# Changing a minibinder against an Acidiferrobacter CheW-like protein

The target was a CheW-like domain-containing protein from Acidiferrobacter.

Target sequence: MALASDRVHALLLPVCDRYLLVPSALVAEVGVVETLTPLPLSPPWVLGVMGWRSRPIAVCDLGRFWGPPATIGPKSRVAVFYPLPGRAPTEFFAILTNAEPQSRTIEAPSVLLTDEDAVHPYLTVSLDIDGKRAGIPDLAGLKELFYDPVAAEAP

Starting minibinder: LRKYGGKFTRKEKLEGLKEKEKLVRQSFRNADYLLKNGKISKKEYEQYRKMIEKAHKVIKEYKNQ

Folding the sequences together gives this model.
Amino acid sequence: MALASDRVHALLLPVCDRYLLVPSALVAEVGVVETLTPLPLSPPWVLGVMGWRSRPIAVCDLGRFWGPPATIGPKSRVAVFYPLPGRAPTEFFAILTNAEPQSRTIEAPSVLLTDEDAVHPYLTVSLDIDGKRAGIPDLAGLKELFYDPVAAEAP
Amino acid sequence: LRKYGGKFTRKEKLEGLKEKEKLVRQSFRNADYLLKNGKISKKEYEQYRKMIEKAHKVIKEYKNQ
Repeated sequence: MALASDRVHALLLPVCDRYLLVPSALVAEVGVVETLTPLPLSPPWVLGVMGWRSRPIAVCDLGRFWGPPATIGPKSRVAVFYPLPGRAPTEFFAILTNAEPQSRTIEAPSVLLTDEDAVHPYLTVSLDIDGKRAGIPDLAGLKELFYDPVAAEAP
Repeated sequence: LRKYGGKFTRKEKLEGLKEKEKLVRQSFRNADYLLKNGKISKKEYEQYRKMIEKAHKVIKEYKNQ
């Protein structure tokens, strides 16, 4: 970490009724929703498979844990994530967003935390970024969710 | 640095596909479960299987790239 200034480049991903705050380095690309092949009877947060750079990737509606199913429309985007640590280099996945993600540069000591994240699965803390309610995702939980979905859904 | 714009080895491609194939297997199991327990009709079951097979074919087409 830089001693003179701790600055983190991040994206605010609009999901459901809030934002996810993720480091920009985790996101490979933000794009439009292209041809999505639905995968019925999968876990409710898995919408289907689309092609991305000659690979199949799963497109997930993470907001399904906090509210009603997302509706894909003209403003929808997919945020394609690099594989999470410990995964094979081809295990990209995507999170559906309601609109174009917003870039922010965040200076570490200025963030005001709240306790509201305790009621939302896969979020750790909530913060206010420029008047927007944002949650920091539980990356360990997402790793289990996206890479071992049978175990996460076992009855 | 990640292999963002480059080619992946066959082993790396196969690992990325295994995750998606697990999702497909779960969808087939759920379709079978619903039919067995009378939650969907035979016609609905056949429609689900057709859709799941379509998604599976998409995944398979990337296997040898």

All structures and outcomes described here were computed predictions, not experimental measurements.

## Leu17→Phe/Val24→Ala

For the Leu17→Phe/Val24→Ala variant, binding was expected to be weaker than the starting design's. One hydrophobic side chain in the binder's first helix grew and another shrank. Neither design could be placed reliably on the target, so no contacts explained the loss.

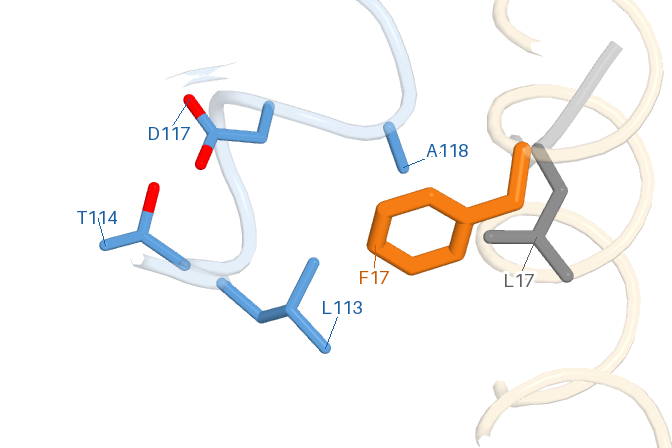
Leu17→Phe near target Leu113, Thr114, Asp117 and Ala118 (blue), with the old side chain (gray) overlaid on the pose of the new one (orange). Dashes in these pictures mark polar contacts in a single prediction; the text counts only contacts that most of the models share.

## Arg29→Asp/Tyr48→Glu

Given Arg29→Asp/Tyr48→Glu, predicted binding dropped. Each helix gained an acid, at the expense of a positive charge in the first and an aromatic ring in the second. The binder's placement stayed uncertain, leaving the cause open.

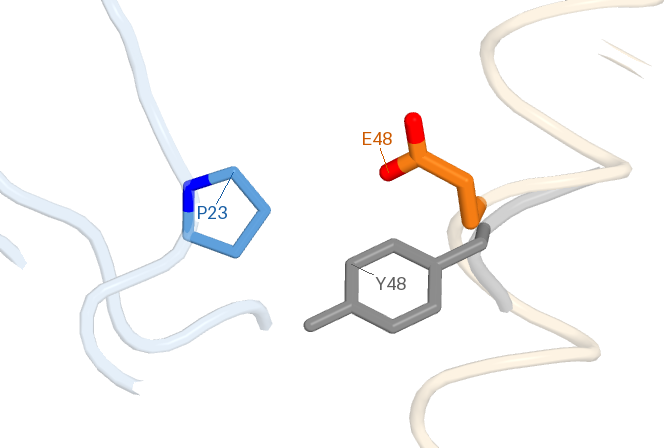
Tyr48→Glu near target Pro23, with the old binder overlaid on the new pose.

## Glu53→Lys

Here Glu53→Lys kept modelled binding about steady. It reversed a charge on the second helix, with no dependable interface before or after. The starting design remained the current lead.

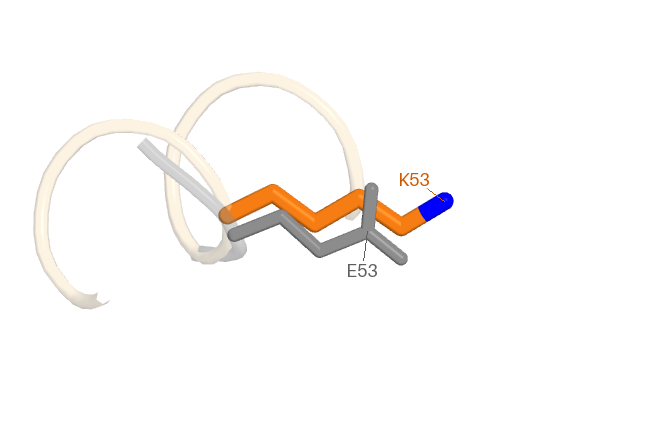
Glu53→Lys, with no target residue near enough to draw.

## Gly16→Ser/Ile59→Tyr

With Gly16→Ser/Ile59→Tyr, the binder was predicted to bind the target worse. Both changes added bulk and a hydroxyl group, but without a trustworthy pose neither could be tied to a contact. They were discarded.

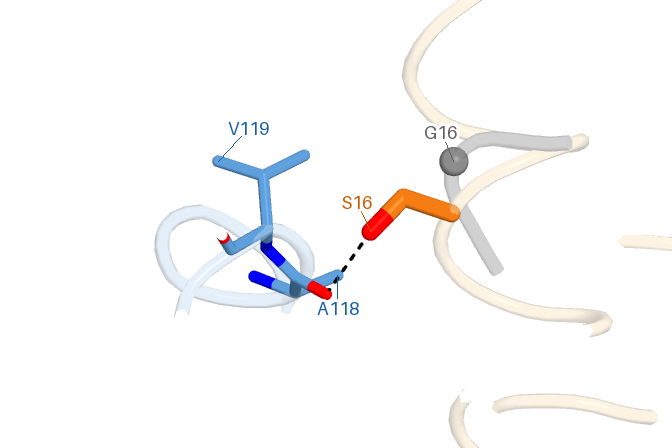
Gly16→Ser near target Ala118 and Val119, with the old binder overlaid on the new pose.

## Glu19→Asn/Val58→Ile

The modelled complex suggested that Glu19→Asn/Val58→Ile tightened binding, and this variant became the current lead. For the first time, the binder took up a well-defined position. Its Asn19, on the first helix, hydrogen-bonded to the backbone of target Phe146 and Tyr147 and rested against the latter. Its Ile58, on the second helix, met target Thr37.

Unlike a charged glutamate, asparagine can both donate and accept hydrogen bonds, which may have suited that backbone. Isoleucine offers a little more nonpolar surface than valine. Because the changes arrived together, neither could be credited alone.

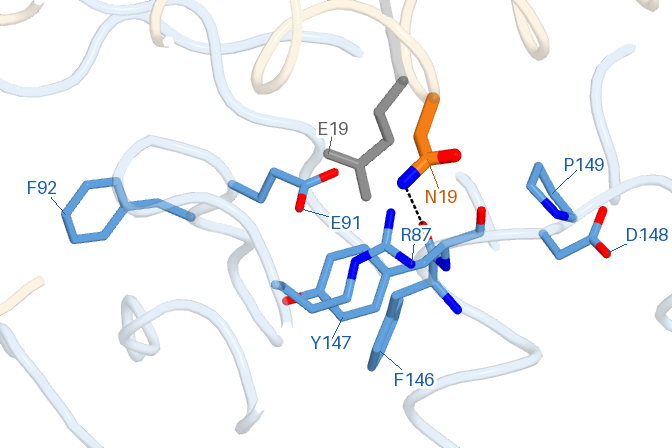
Glu19→Asn among target residues including Arg87, Glu91, Phe146 and Tyr147.

## Gly6→Glu/Lys42→Leu

Gly6→Glu/Lys42→Leu rendered the design a more potent binder in the prediction, and both changes were carried forward. Binder position 6, in a loop, only grazed target Arg55 as either residue, while position 42, in the second helix, had no lasting target contact. Elsewhere, binder Asn19 gained a hydrogen bond to target Glu91. The benefit may have been indirect, since contacts at the changed positions did not explain it.

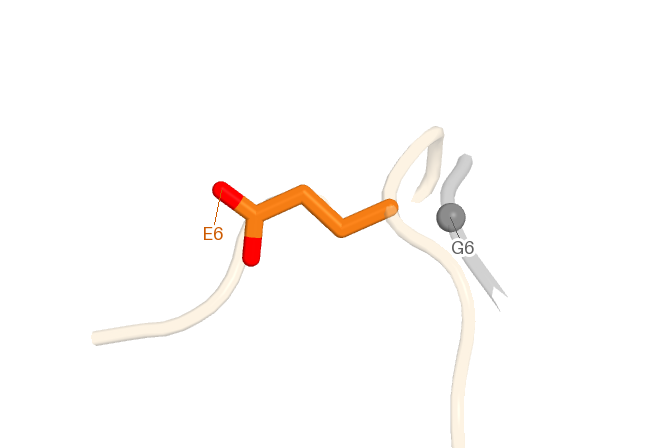
Gly6→Glu, with no target residue close enough to show.

## Glu15→Lys/Leu23→Ala

For the Glu15→Lys/Leu23→Ala variant, expected binding was far weaker than the current lead's. Binder Glu15 had lain against target Ala88, and binder Leu23 against target Pro43 and Val46; afterward, the pose became unreliable. Alanine may have been too short to cover that nonpolar patch, although the charge reversal could also have contributed.

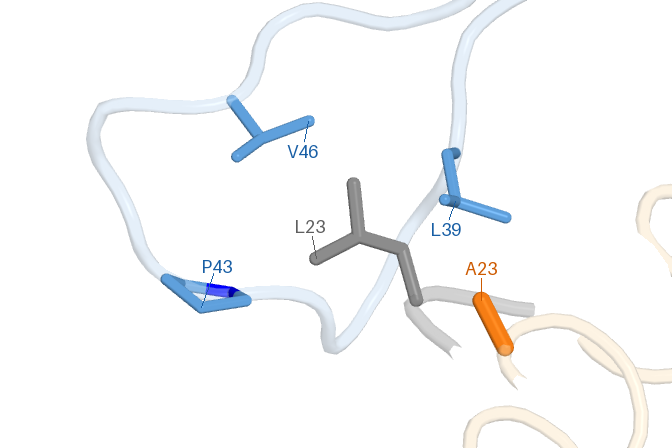
Leu23→Ala, overlaid on the earlier pose, near target Leu39, Pro43 and Val46.

## Tyr48→Leu

Given Tyr48→Leu, computed binding fell sharply. The tyrosine, on the binder's second helix, had pressed against Pro40 and Leu41 in a target loop, and the variant had no clear placement. Aromatic rings stack well on proline, so the loss suggested that this spot favored a broad, flat side chain over one that was merely hydrophobic.

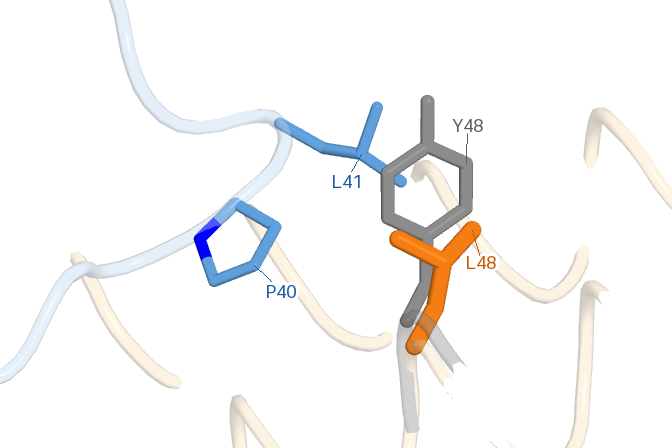
Tyr48→Leu beside target Pro40 and Leu41.

## Phe8→Asn/Tyr48→Leu

Here Phe8→Asn/Tyr48→Leu greatly lowered predicted binding. Phe8, in a binder loop, had contacted target Arg55, Pro89 and Thr90, while binder Tyr48 had covered target Pro40 and Leu41. Without the two rings, the pose was uncertain. Tyr48→Leu had already caused a large loss alone, so this said little about position 8.

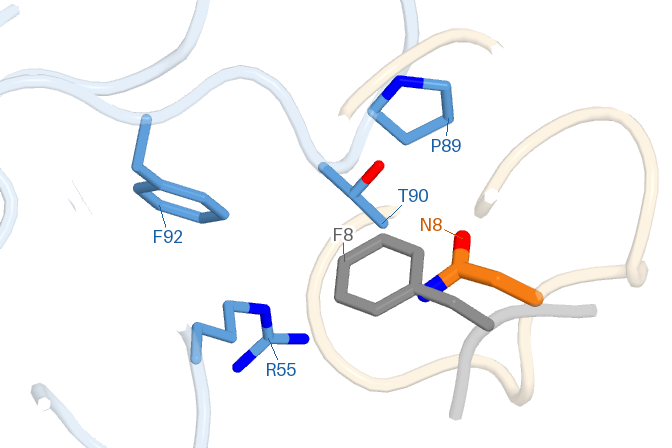
Phe8→Asn near target Arg55, Pro89, Thr90 and Phe92.

## Gln26→Glu/Ile59→Lys

With Gln26→Glu/Ile59→Lys, the binder was expected to bind far worse. Its Gln26 had leaned on target Pro43, whereas its Ile59 had made no consistent target contact. The variant lost its defined pose. A charge beside the proline may have been costly, or lysine may have disturbed the binder's own packing.

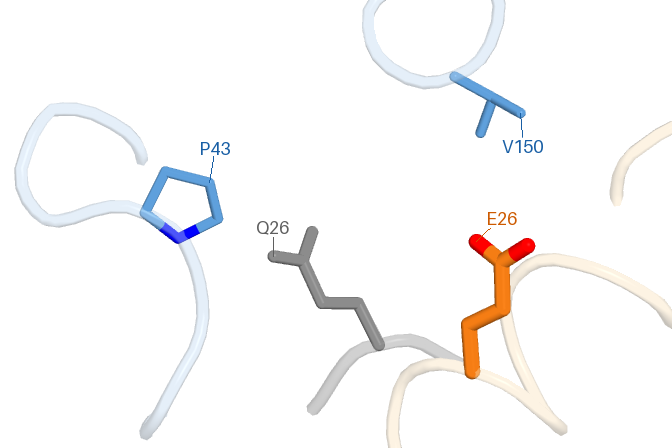
Gln26→Glu, overlaid on the earlier pose, near target Pro43 and Val150.

## Leu17→Arg/Lys20→Arg

The modelled complex suggested that Leu17→Arg/Lys20→Arg loosened binding greatly. The original residues, a turn apart on the first helix, had both touched target Pro56, with the lysine also reaching target Ile57. No reliable pose remained. Two bulky, charged guanidinium groups probably matched this nonpolar strand poorly, though their separate effects were unknown.

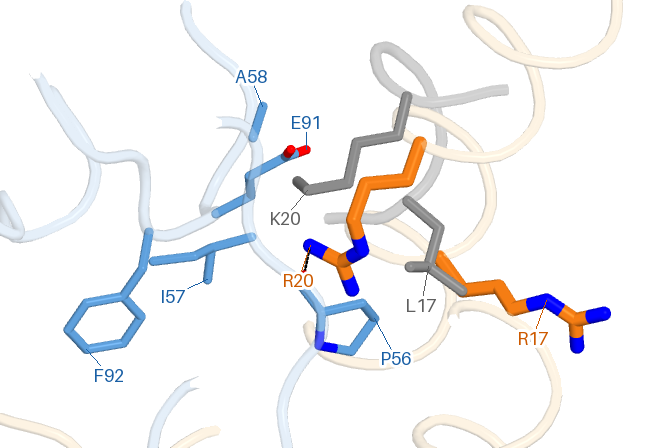
Leu17→Arg/Lys20→Arg near target Pro56, Ile57, Ala58, Glu91 and Phe92.

## Gly16→His/Leu23→Ile

Gly16→His/Leu23→Ile left the binder far less potent in predicted binding. The backbone of binder Gly16 had hydrogen-bonded to target Thr90, and binder Leu23 had fitted against target Pro43 and Val46. The variant could not be placed with confidence. Histidine may have crowded the close approach that glycine allowed, and isoleucine, which branches nearer the backbone than leucine, may have fitted less well.

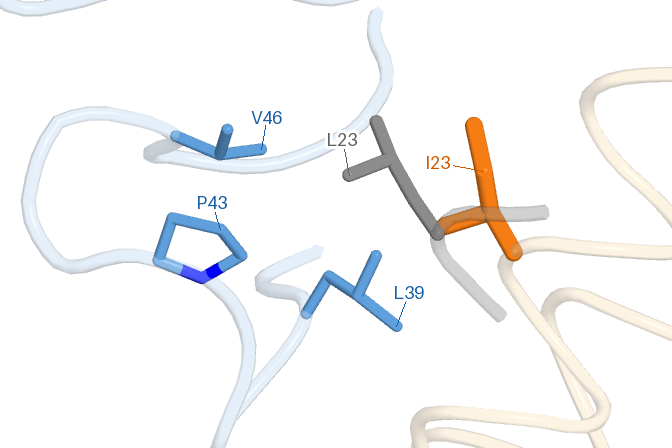
Leu23→Ile, overlaid on the earlier pose, near target Leu39, Pro43 and Val46.

## Asn19→Pro

For the Asn19→Pro variant, binding was expected to be weaker than the current lead's. The asparagine had hydrogen-bonded to target Glu91 and the backbone of target Tyr147, also resting on that tyrosine. Proline merely lay against target Glu91, and a new contact between binder Lys3 and target Tyr82 did not compensate. Losing the hydrogen bonds plausibly mattered, and proline may also have strained the helix.

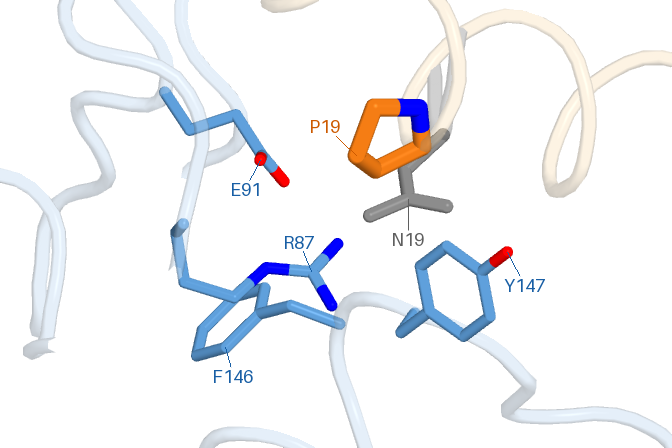
Asn19→Pro near target Arg87, Glu91, Phe146 and Tyr147.

## Lys22→Glu/Leu23→Val

Given Lys22→Glu/Leu23→Val, modelled binding dropped steeply. Binder Lys22 had only brushed target Tyr147 and Val150, while its neighbor Leu23 had sat on target Pro43 and Val46. The pose became doubtful. Those contacts made the shortened leucine the likelier cause, but this pair could not exclude the charge reversal.

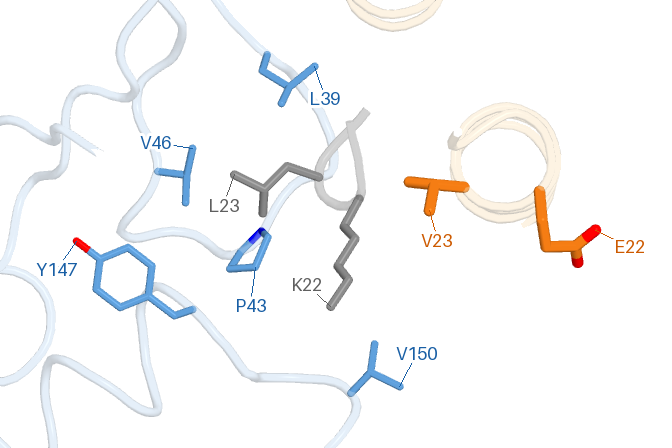
Lys22→Glu/Leu23→Val, overlaid on the earlier pose, near target Leu39, Pro43, Val46, Tyr147 and Val150.

## Met51→Leu/Ile58→Leu

Here Met51→Leu/Ile58→Leu lowered computed binding by a wide margin. On the binder's second helix, Met51 had met target Pro40 and Ile58 had met target Thr37. Both replacements preserved hydrophobicity and approximate size, yet the interface was no longer well defined. Side-chain shape therefore seemed to matter at one or both positions.

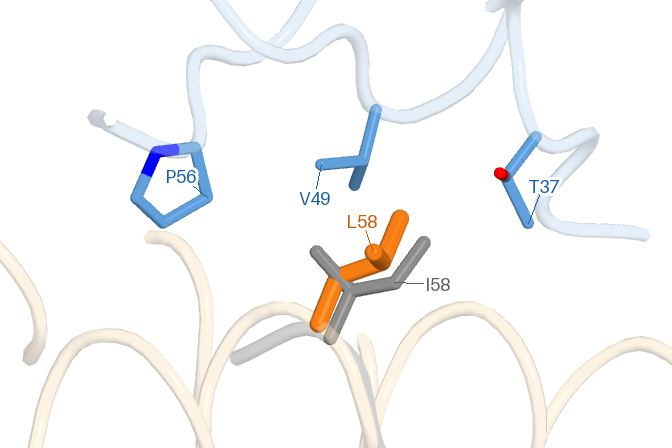
Ile58→Leu near target Thr37, Val49 and Pro56.

## Leu23→Val

With Leu23→Val alone, the binder was predicted to bind far worse. The leucine's contacts with target Pro43 and Val46 gave way to an uncertain pose, with no change at position 22 needed. Together with the alanine and isoleucine variants, each of which carried a second change, this suggested that the patch favored leucine's reach and branching.

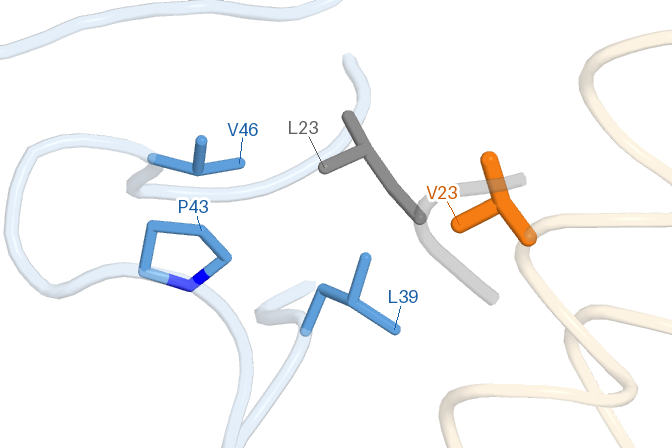
Leu23→Val, overlaid on the earlier pose, near target Leu39, Pro43 and Val46.

## Lys20→Ile

The modelled complex suggested that Lys20→Ile tightened binding greatly, and the variant became the current lead. Lysine had lain along target Pro56 and Ile57, whereas isoleucine contacted target Pro56 and Ala58. On the second helix, binder Ile59 now also reached target Pro56, and binder Tyr62 gained a hydrogen bond to target Arg55.

A compact hydrophobic residue probably covered this strand without the cost of partly burying a charge, and may have let the second helix settle closer. That reading also fitted the earlier loss with arginines at positions 17 and 20.

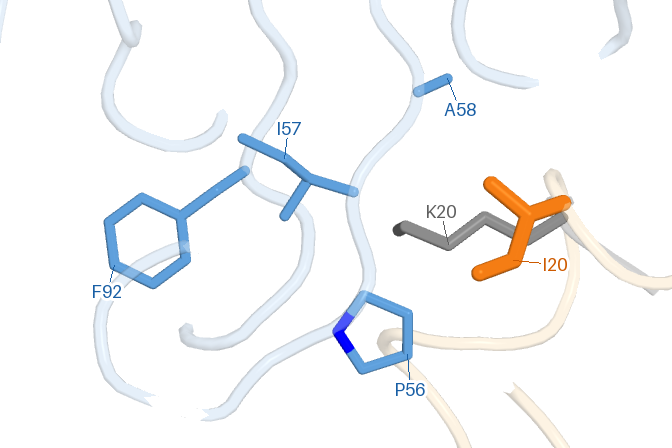
Lys20→Ile near target Pro56, Ile57, Ala58 and Phe92.

## Phe8→His/Lys13→Met

Phe8→His/Lys13→Met left the binder about equally potent in the prediction, and neither change was kept. Histidine preserved phenylalanine's contacts with target Pro89 and Thr90, suggesting that another ring could serve there. Binder position 13 only skimmed target Thr90 either way. The hydrogen bond from binder Tyr62 to target Arg55 disappeared without an evident net cost.

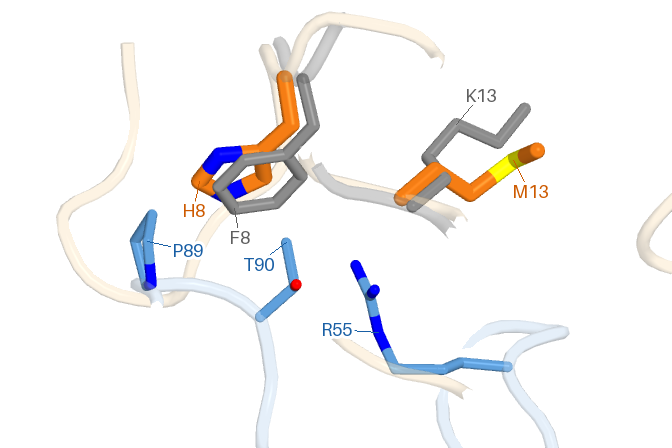
Phe8→His/Lys13→Met near target Arg55, Pro89 and Thr90.

## Ser27→Ala/Tyr62→Lys

For the Ser27→Ala/Tyr62→Lys variant, expected binding was far weaker than the current lead's. Binder Ser27 had touched target Leu39 and hydrogen-bonded to the backbone of target Pro40 and Ser42. Alanine contacted target Leu39 and Leu41 but, lacking a hydroxyl, lost those bonds. Lysine at binder position 62 still reached target Ser54 and Pro56, but lost tyrosine's packing and hydrogen bond with target Arg55. Either loss, or both, could have explained the result.

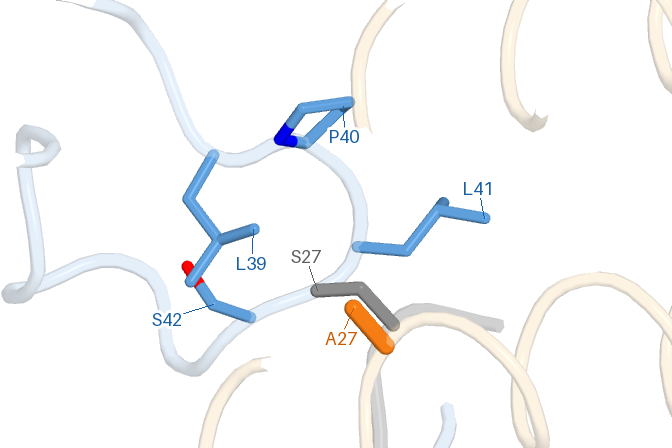
Ser27→Ala beside target Leu39, Pro40, Leu41 and Ser42.

## The resulting design and what the target favored

The best design carried Gly6→Glu/Glu19→Asn/Lys20→Ile/Lys42→Leu/Val58→Ile. It was predicted to bind far better than the starting design, through a confidently modelled interface.

Final sequence: LRKYGEKFTRKEKLEGLKNIEKLVRQSFRNADYLLKNGKISLKEYEQYRKMIEKAHKIIKEYKNQ

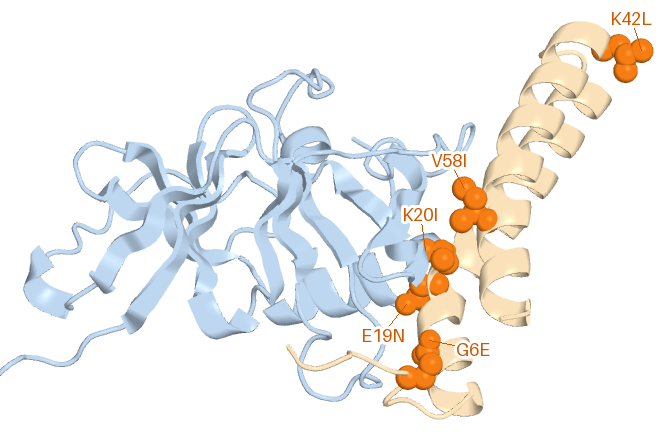
The whole final complex, with the target pale blue, the binder pale orange and side chains that differ from the start as orange spheres.

The predictions favored closely fitted nonpolar side chains over the target's prolines. The clearest evidence came from single changes in the binder, which supported isoleucine at 20 against target Pro56 and Ala58, leucine at 23 against target Pro43 and Val46, and tyrosine at 48 against target Pro40 and Leu41. Paired changes gave weaker support to binder Leu17, Met51, Ile58 and Tyr62, and to a ring at position 8.

They also favored small residues able to form hydrogen bonds: binder Asn19 to the target backbone around Phe146 and, less certainly, binder Ser27 to the backbone of target Pro40 and Ser42, and binder Gly16, through its own backbone, to target Thr90.

They disfavored charged residues facing the target's Pro56 strand and, in the binder, proline at 19, valine at 23 and leucine at 48. Even swaps between similar hydrophobic residues could carry a large predicted cost, so shape needed as much attention as chemistry.